# Fitting an antibody to a ferredoxin surface

How can one binder suit a surface where acidic and basic side chains lie among methionines, tryptophans and exposed backbone? Covering the oily patches can pay, but any polar group buried along the way needs a partner to replace the water it loses. That is the problem posed by the naphthalene 1,2-dioxygenase system ferredoxin subunit from Pirellulaceae.

Target sequence: MPNWIDVAAEADCQLGQALEVVAAKRMVAVYHTEEGYFATDGMCAHQGGPVGQGELCGNIVTCPWHGWQYDVTSGKHLLSSIHLDCYPVKVEDGRIWVDIPSDDEG

Starting antibody Fv: VH: EVQLVQSGAEVKKPGESLRISCKGSGYTFTDYDIEWVRQMPGKGLEWMGDIFPGDSDTNYSPSFQGHVTISADKSISTAYLQWSSLKASDTAMYYCARHGGPGRYGFAYWGQGTLVTVSS VL: DIVMTQTPLSLPVTPGEPASISCKSSQSLVFSKTGISFLTWYLQKPGQSPQLLIYWASLRASGVPDRFSGSGSGTDFTLKISRVEAEDVGVYYCQNLFQLPLTFGQGTKLEIK

Predicted structure:
């Protein structure tokens, strides 16, 4: 079942920007690229770096702590098999929504 | 089901070497840090250090830097904590742990602990 | 290193009564952009491994009863148990997850009197 969560105003994530949000007990990064909006886990698998505070260039975000680069459309790290989970995004009535699995007991 | 299973209890003498293990299962081992925590008898928890098995990036608490070695063998999903020369003060329970999500979500999964006893 | 200071260190409680434990960090645990405080709480029951209760100061981990709640931000944090049960006996620890080393508080031993 989808769990759409209102995470930000559209105006808060301009083209070329990454945005860091908390939703459904998770840190999530939202990205506005020329291909649209994308969302991934907000912390880098590598020591928890804040990916959503990274620099976005095209579809590539660079984590500010260790310089790891991810394709935000797939969550894949450019130089390894490591990836971030991705979440569906929609924009309605000036708001950004992300579909994040709710309460996961297991 | 995520599980961390540690090697069994050890009884050692000062000056001996030791390597204890923490085997992760039920998840992609290379995607999460493994944390090591010491608990001396009757005392609180002390963070010792961690490793990210995906690239072997390792961090140590200053209190443990140079005294232990943290490593991992990702081919068998196992992290290690190692001493080259044990001291009586190394007598403690040692836990491995993993965060609840990718990043700093708190140590949601813990091994059962490995009791290390170092005495003459 | 961030020092985590818990009070009280010993907490005798009558069953059914509330309990409150304080944790103070020597510096802020807040990421400036998110407002999240990277503060965790654990319970270690007698003879067991620690278990995660609360992360990010106020979020209950999976399976943790509603009687446990966390609050606070920055440097001052509180864990509350609304009605203590016999199974809540053990040692409670707070922990800094903001920066290395990931230091713990000294622990608060909760006992039934």
């Amino acid at each position: 079942m989808p769990n759409w969560i209102d995470v930000a105003a559209e105006a808060d994530c301009q083209l070329g920007q990454a945005l860091e949000v908390v939703a459904a007990k998770r840190m999530v990064a939202v990205y506005h690229t020329e291909e649209g909006y994308f969302a991934t886990d907000g912390m880098c698998a590598h020591q928890g770096g804040p990916v959503g505070q990274g620099e976005l260039c095209g579809n590539i975000v660079t984590c500010p702590w260790h310089g790891w680069q991810y394709d935000v459309t797939s969550g894949k790290h450019l130089l390894s098999s490591i990836h971030l989970d991705c979440y569906p995004v929609k924009v309605e009535d000036g708001r950004i929504w992300v579909d994040i699995p709710s309460d996961d007991e297991g | 089901e995520v599980q961390l299973v540690q090697s069994g209890a050890e009884v050692k003498k000062p000056g001996e070497s030791l390597r204890i293990s923490c085997k992760g299962s039920g998840y992609t081992f290379t995607d999460y840090d493994i944390e090591w925590v010491r608990q001396m008898p009757g005392k609180g928890l002390e963070w010792m250090g961690d490793i990210f098995p995906g690239d072997s990036d390792t961090n140590y608490s200053p209190s443990f830097q140079g005294h232990v070695t943290i490593s991992a063998d990702k081919s068998i999903s196992t992290a290690y904590l190692q001493w080259s020369s044990l001291k009586a003060s190394d007598t403690a329970m040692y836990y491995c742990a993993r965060h609840g999500g990718p990043g700093r979500y708190g140590f949601a999964y813990w091994g059962q602990g490995t009791l290390v006893t170092v005495s003459s | 290193d961030i020092v985590m200071t818990q009070t009280p260190l010993s907490l005798p409680v009558t069953p059914g009564e509330p309990a409150s434990i304080s944790c103070k960090s020597s510096q802020s645990l807040v990421f400036s952009k998110t407002g999240i405080s990277f503060l965790t709480w654990y319970l270690q029951k007698p003879g067991q491994s620690p278990q995660l209760l609360i992360y990010w100061a106020s979020l209950r981990a999976s399976g943790v009863p509603d009687r446990f709640s966390g609050s606070g931000s920055g440097t001052d944090f509180t864990l509350k148990i609304s009605r203590v049960e016999a199974e809540d006996v053990g040692v409670y620890y707070c922990q800094n997850l903001f920066q290395l080393p990931l230091t713990f508080g000294q622990g608060t031993k909760l006992e039934i009197k």

Every structure and binding effect here is computed rather than measured. Numbering runs sequentially along each chain. Antibody residues are labelled heavy-chain or light-chain, and all others belong to the target. Each variant is built on and compared with the current lead, initially the starting design.

## Variant 1

Q: Are heavy-chain D57N with light-chain F31I and W56E enhancing, neutral or detrimental?

A: Strongly detrimental, by prediction, with no reliable pose. In the current lead, heavy-chain D57 hydrogen-bonds to H46, light-chain F31 rests on W65, and light-chain W56 covers R26, M27 and M43. Glutamate might complement R26 but is a poor cover for methionines. The separate effects are unresolved.

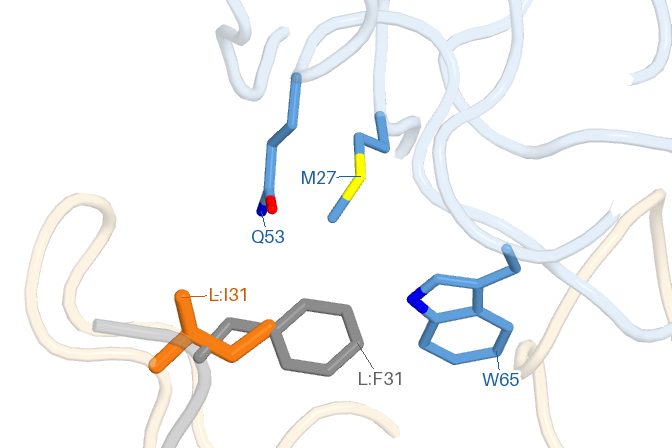
Light-chain F31I near target M27, Q53 and W65, laid onto the earlier pose, with the old side chain gray, the new one orange and the target blue. Only one of the repeated predictions is pictured each time, with dashes for its possible hydrogen bonds; some don't hold up in repeat predictions, and the text doesn't count them.

## Variant 2

Q: If we introduce heavy-chain D33A and D50T, should the binder improve?

A: No, expect a steep decline, without a trustworthy pose. Heavy-chain D33 in CDR-H1 hydrogen-bonds to Q47, which heavy-chain D50 only grazes. An alanine side chain cannot make that bond, a plausible cost, though both acids leave together.

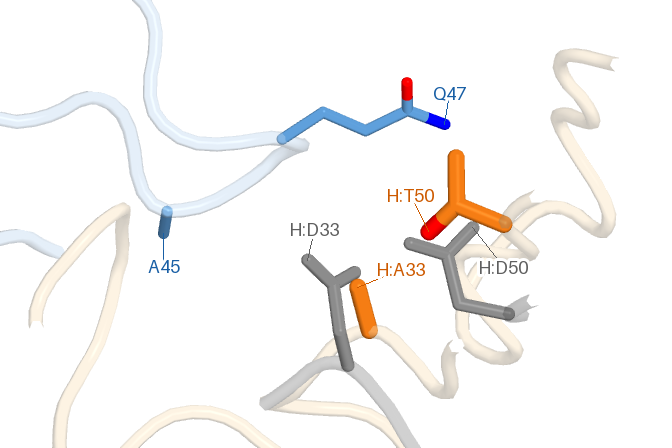
Heavy-chain D33A and D50T beside target A45 and Q47.

## Variant 3

Q: Could you tell me whether heavy-chain D33H and P102N are likely to hurt the interaction?

A: Yes, they are predicted to hurt it badly, leaving the pose uncertain. Histidine can hydrogen-bond, but its ring may not meet Q47 as aspartate does. Heavy-chain P102 lies against D41, and replacing proline could also loosen CDR-H3.

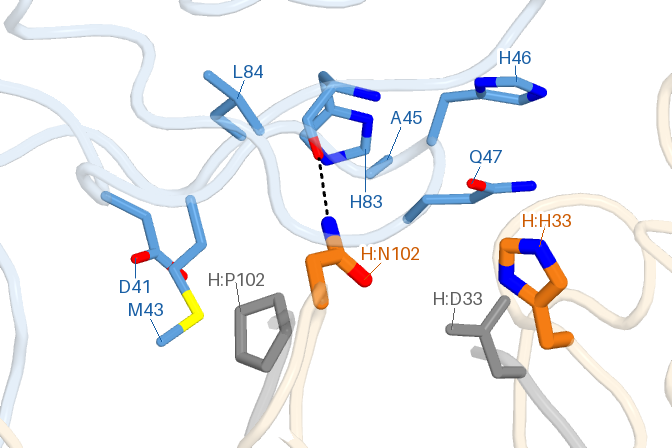
Heavy-chain P102N and D33H with target D41, M43, A45 and Q47.

## Variant 4

Q: After heavy-chain D55N and Y105V with light-chain F38I, is binding more or less avid?

A: Far less avid, the prediction says, and no convincing pose emerges. Heavy-chain Y105 lies against R26 and M43 while hydrogen-bonding to the M27 backbone, and valine has neither its reach nor its hydroxyl. Also altered are heavy-chain D55, which bonds to H46 and touches W68, and light-chain F38, which brushes the methionines.

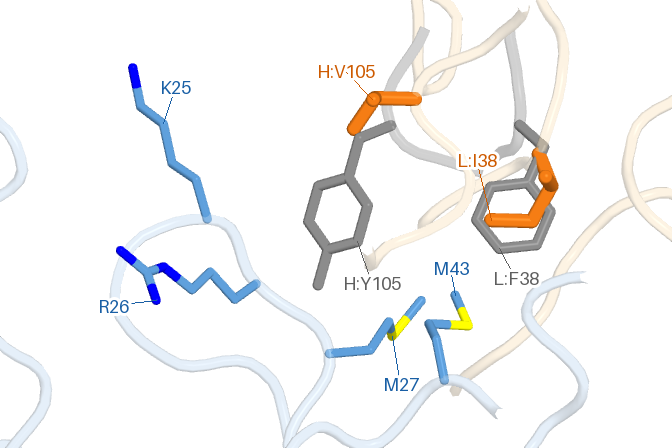
Heavy-chain Y105V and light-chain F38I near target R26, M27 and M43.

## Variant 5

Q: Evaluate heavy-chain R104V with light-chain F38Y: better binder, worse or equivalent?

A: A much worse predicted binder, with no dependable pose. Heavy-chain R104 lies on W65 and hydrogen-bonds to the Q47 backbone. Valine gives up the length and positive charge that suit a tryptophan face. The tyrosine's added hydroxyl, near M27 and M43, may contribute too.

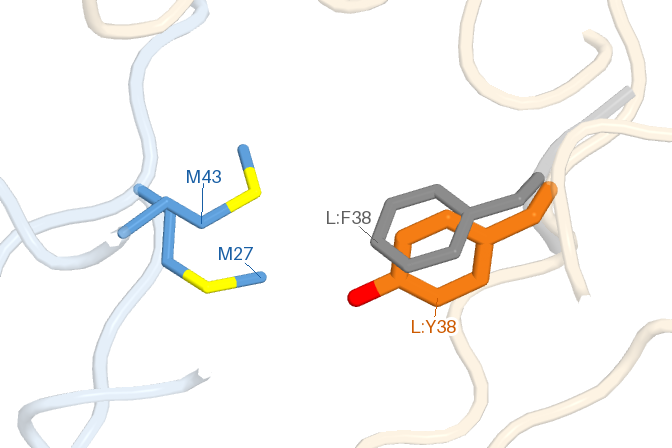
Light-chain F38Y laid onto the earlier pose beside target M27 and M43.

## Variant 6

Q: How would you classify heavy-chain F52L with light-chain I36F and Y55Q: enhancing, neutral or detrimental?

A: Severely detrimental in the model, which settles on no pose. Heavy-chain F52 in CDR-H2 nestles against A45, H46, W68 and I82, a patch that leucine may cover less well. The other edits enlarge light-chain I36 beside V22 and remove the framework tyrosine that bonds to the K25 backbone.

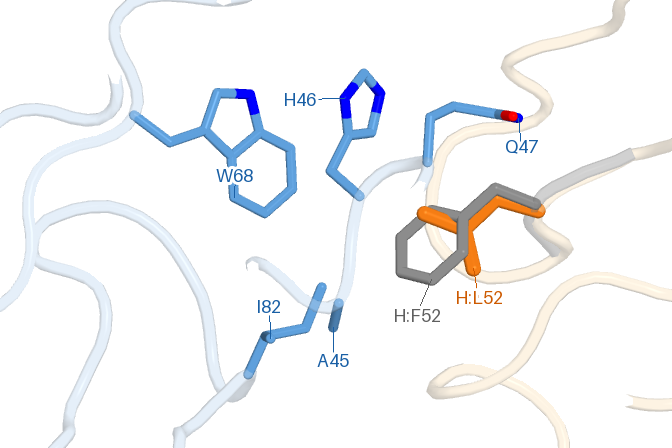
Heavy-chain F52L laid onto the earlier pose among target A45, H46, W68 and I82.

## Variant 7

Q: With light-chain T34H and W56D, should we expect an improvement?

A: No, expect a large decline and an unresolved pose. Light-chain T34 touches E20, and histidine adds bulk there. Meanwhile, an acid again replaces the CDR-L2 tryptophan over R26, M27 and M43. Both such variants fare badly, suggesting that broad packing matters more here than charge pairing.

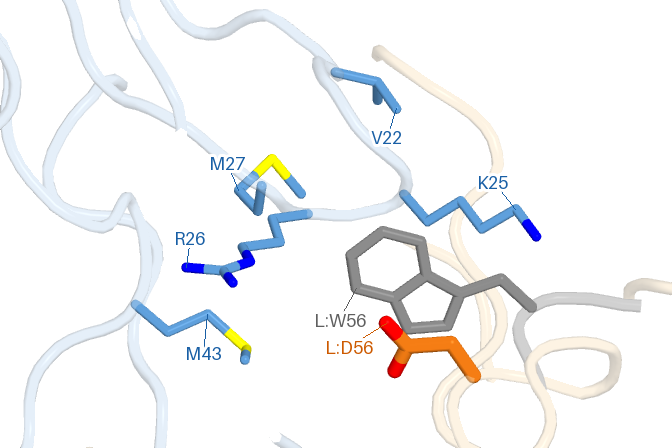
Light-chain W56D facing target R26, M27 and M43.

## Variant 8

Q: Would you say heavy-chain G101R and light-chain L100Q are likely to hurt the interaction?

A: No, they are predicted to help, and this variant becomes the current lead. Neither original residue holds a steady target contact. Light-chain Q100 in CDR-L3 now hydrogen-bonds to Q47, amides being natural partners. Heavy-chain R101 leans on R26 despite their like charges, while heavy-chain P102 loses contact with D41. The new bond and packing may outweigh those costs, but neither edit is tested alone.

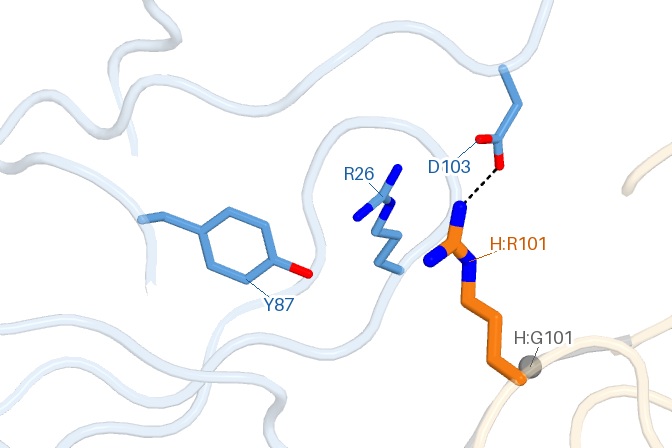
Heavy-chain G101R near target R26 and Y87.

## Variant 9

Q: After heavy-chain F52Y and R101S with light-chain Y55V, does the antibody bind more or less avidly?

A: Much less avidly, by prediction, with no credible pose. A hydroxyl enters the snug patch by W68 and I82, serine gives up the arginine's contact with R26, and valine cannot hydrogen-bond to the K25 backbone. Any of these could be responsible.

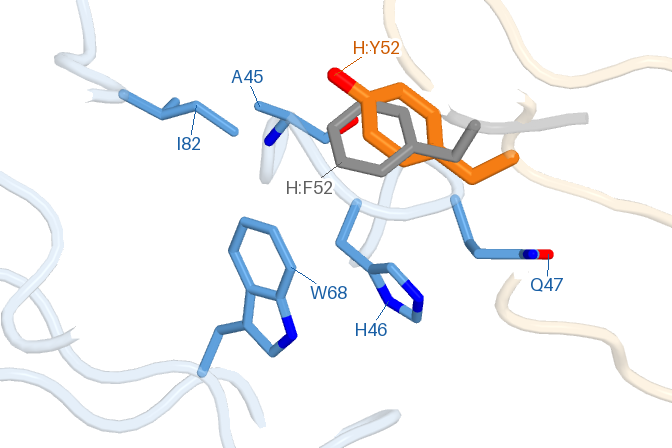
Heavy-chain F52Y among target A45, H46, W68 and I82.

## Variant 10

Q: Do heavy-chain D57F and light-chain Y55S make a better, worse or equivalent binder?

A: A far worse one in the model, and its pose is unclear. In the current lead, heavy-chain D57 hydrogen-bonds to H46 and Q47, which a phenyl ring cannot do. Serine keeps a hydroxyl at light-chain 55 but is probably too short to reach the K25 backbone.

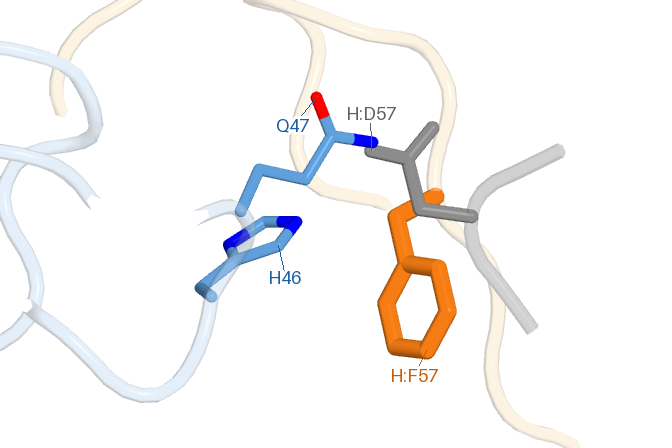
Heavy-chain D57F beside target H46 and Q47.

## Variant 11

Q: Classify heavy-chain P102V with light-chain F31E: enhancing, neutral or detrimental?

A: Predicted to be neutral, so the current lead stays. The valine settles against A45, which proline only skims. The glutamate gives up the ring's packing on P50 and W65 and sits near the like-charged E20. Heavy-chain R104 also shifts its backbone partner from Q47 to G48. Gains and losses may cancel, or neither position may matter much.

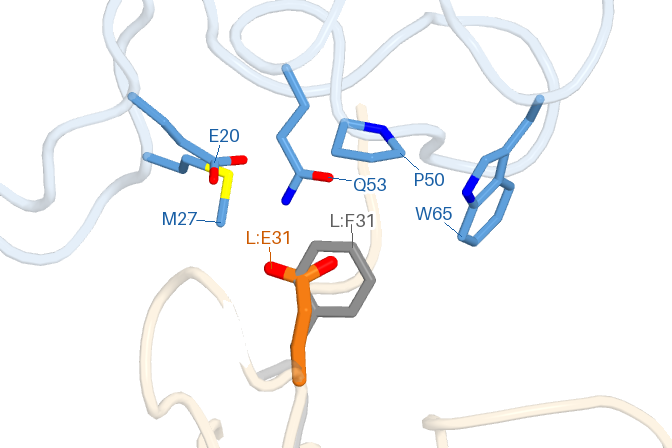
Light-chain F31E near target E20, P50 and W65.

## Variant 12

Q: If we introduce heavy-chain G54Y with light-chain K33Y and T34V, should the binder improve?

A: Yes, improvement is expected, and all three edits carry forward. Heavy-chain Y54 packs against S80 and I82, where glycine scarcely reaches I82. In CDR-L1, light-chain V34 meets the nonpolar V22, whereas threonine touches E20. Light-chain Y33 only brushes E20 and Q53, loosening the lysine's contact with Q53. Added nonpolar packing is a reasonable explanation for the joint gain.

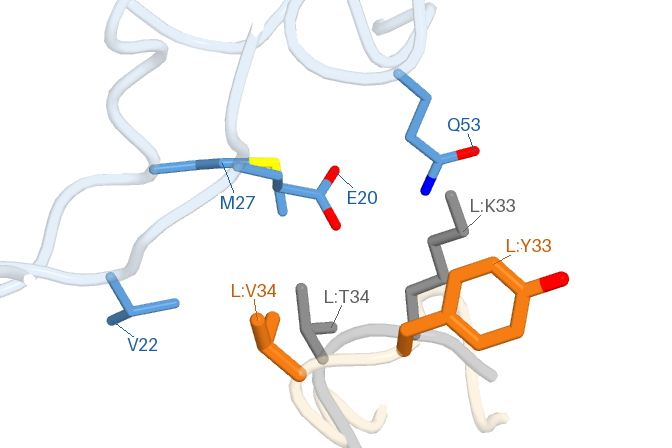
Light-chain T34V and K33Y near target E20, V22 and Q53.

## Variant 13

Q: Could you let me know whether heavy-chain R104K and light-chain L59F are likely to hurt binding?

A: No, the prediction is that they help, and the pair joins the current lead. Heavy-chain K104 loses the bond to the Q47 backbone but stays on W65 and adds M43. Light-chain F59 keeps the leucine's contact with K25 and extends to V22. Wider packing may more than repay the lost bond, though the credit cannot be divided.

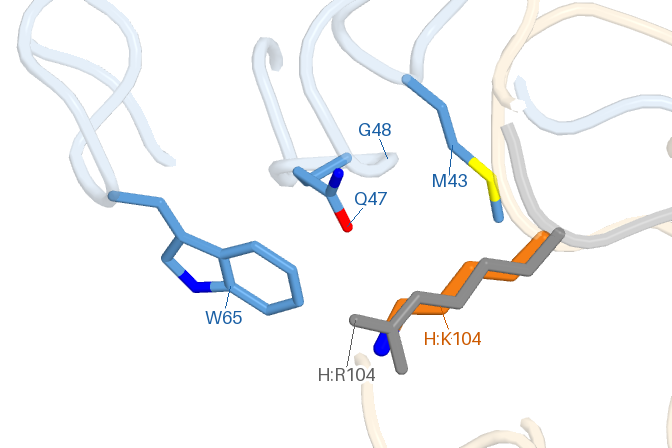
Heavy-chain R104K with target M43, Q47 and W65.

## Variant 14

Q: After heavy-chain Y105I and light-chain Y33S, is the target bound more or less avidly?

A: Far less avidly, the model suggests, without a firm pose. Isoleucine, like valine earlier, cannot supply the side-chain bond to the M27 backbone or a flat ring against R26. Serine also removes light-chain Y33, which rests on Q53 in the current lead.

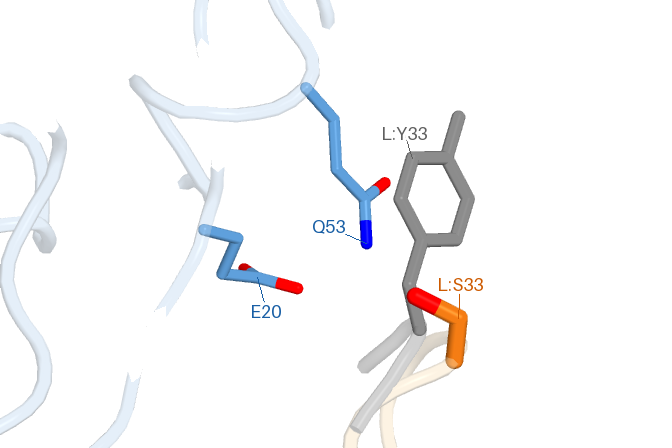
Light-chain Y33S near target E20 and Q53.

## Variant 15

Q: Evaluate heavy-chain Y32L with light-chain V34Y: better, worse or equivalent?

A: A worse binder, by prediction. Heavy-chain 32 makes no lasting target contact either way. Light-chain V34 lies by E20 in the current lead, while the tyrosine reaches M27, M43 and P50. Heavy-chain K104 loses M43 and light-chain F31 loses M27, so the larger ring may simply displace its neighbours.

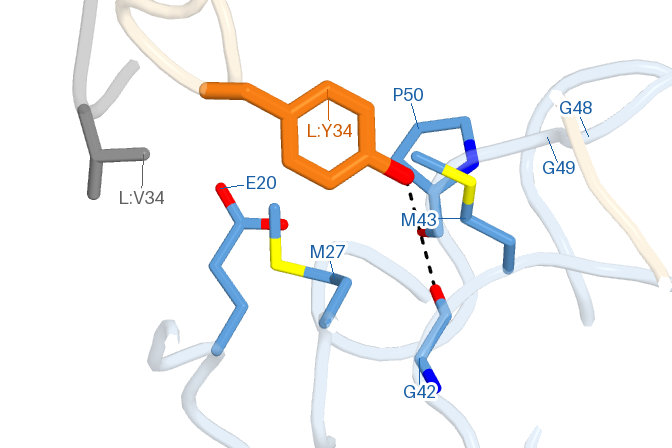
Light-chain V34Y near target E20, M27, M43 and P50, with the old binder laid onto the new pose.

## Variant 16

Q: Are heavy-chain P102N and Y105W enhancing, neutral or detrimental?

A: Strongly detrimental, the model predicts. The tryptophan contacts K25, R26 and target E105, giving up M43 and the M27 backbone bond. The asparagine takes over that bond and touches D41 and M43, and heavy-chain Y54 gains a bond to the L79 backbone. However, heavy-chain D33 loses its bond to Q47, and heavy-chain R101 loses the D41 salt bridge and Y87 bond it makes in the current lead. The new contacts apparently cannot compensate.

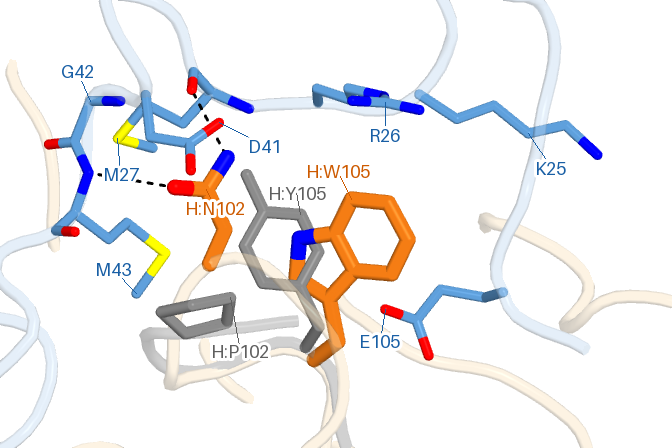
Heavy-chain Y105W and P102N near target R26, M27, D41 and M43.

## Variant 17

Q: If we introduce heavy-chain D33N, G100R and K104N, should we expect a better binder?

A: No, expect a sharp decline, with no reliable pose. Asparagine neutralizes the acid that bonds to Q47, and at heavy-chain 104 it shortens and neutralizes the side chain on M43 and W65. Arginine could crowd CDR-H3 where glycine just grazes target E105. Their individual roles remain unknown.

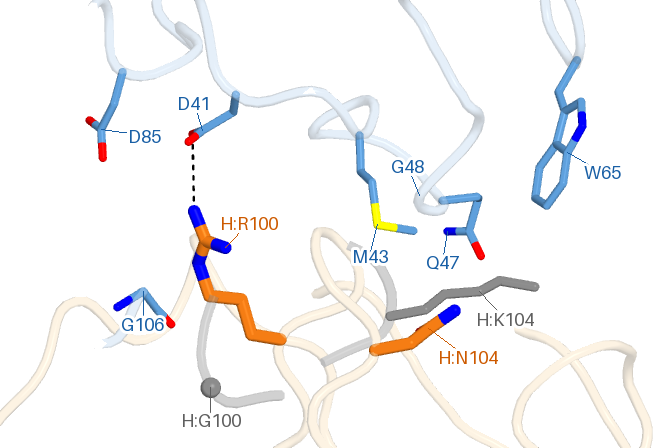
Heavy-chain K104N and G100R near target D41, M43 and W65.

## What this target wants

The best design is variant 13, carrying heavy-chain G54Y, G101R and R104K with light-chain K33Y, T34V, L59F and L100Q. It is predicted to bind far better than the start, with moderate confidence in the interface.

Final sequence: VH: EVQLVQSGAEVKKPGESLRISCKGSGYTFTDYDIEWVRQMPGKGLEWMGDIFPYDSDTNYSPSFQGHVTISADKSISTAYLQWSSLKASDTAMYYCARHGRPGKYGFAYWGQGTLVTVSS VL: DIVMTQTPLSLPVTPGEPASISCKSSQSLVFSYVGISFLTWYLQKPGQSPQLLIYWASFRASGVPDRFSGSGSGTDFTLKISRVEAEDVGVYYCQNLFQQPLTFGQGTKLEIK

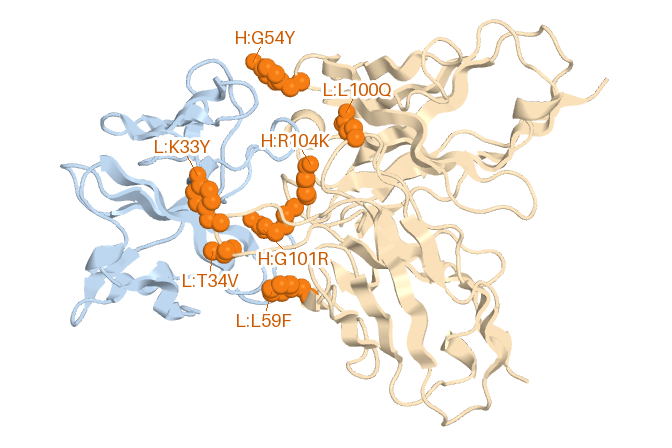
The final complex, with the target pale blue, the binder pale orange and side chains that differ from the start shown as orange spheres.

Because the edits come in groups, each preference is an inference. The predictions favor aromatic cover: heavy-chain F52 and Y54 around I82, heavy-chain Y105 and light-chain W56 over R26, M27 and M43, and light-chain F59 on V22 and K25. Tyrosines at heavy-chain 105 and light-chain 55 also reach exposed target backbone.

Around H46 and Q47, they favor hydrogen-bonding partners, namely heavy-chain D33 and D57 and light-chain Q100. Heavy-chain 104 appears to need a long, positive side chain against W65. Heavy-chain R101 suits its position despite nearby R26, forming salt bridges with D41 and D85 and a bond to Y87 in the final model.

The predictions discourage acids at light-chain 56, bulky rings at light-chain 34, asparagine at heavy-chain 102, and replacing heavy-chain D33, F52, D57 and Y105 or light-chain Y55. They favor adding contacts from underused positions while leaving those anchors in place.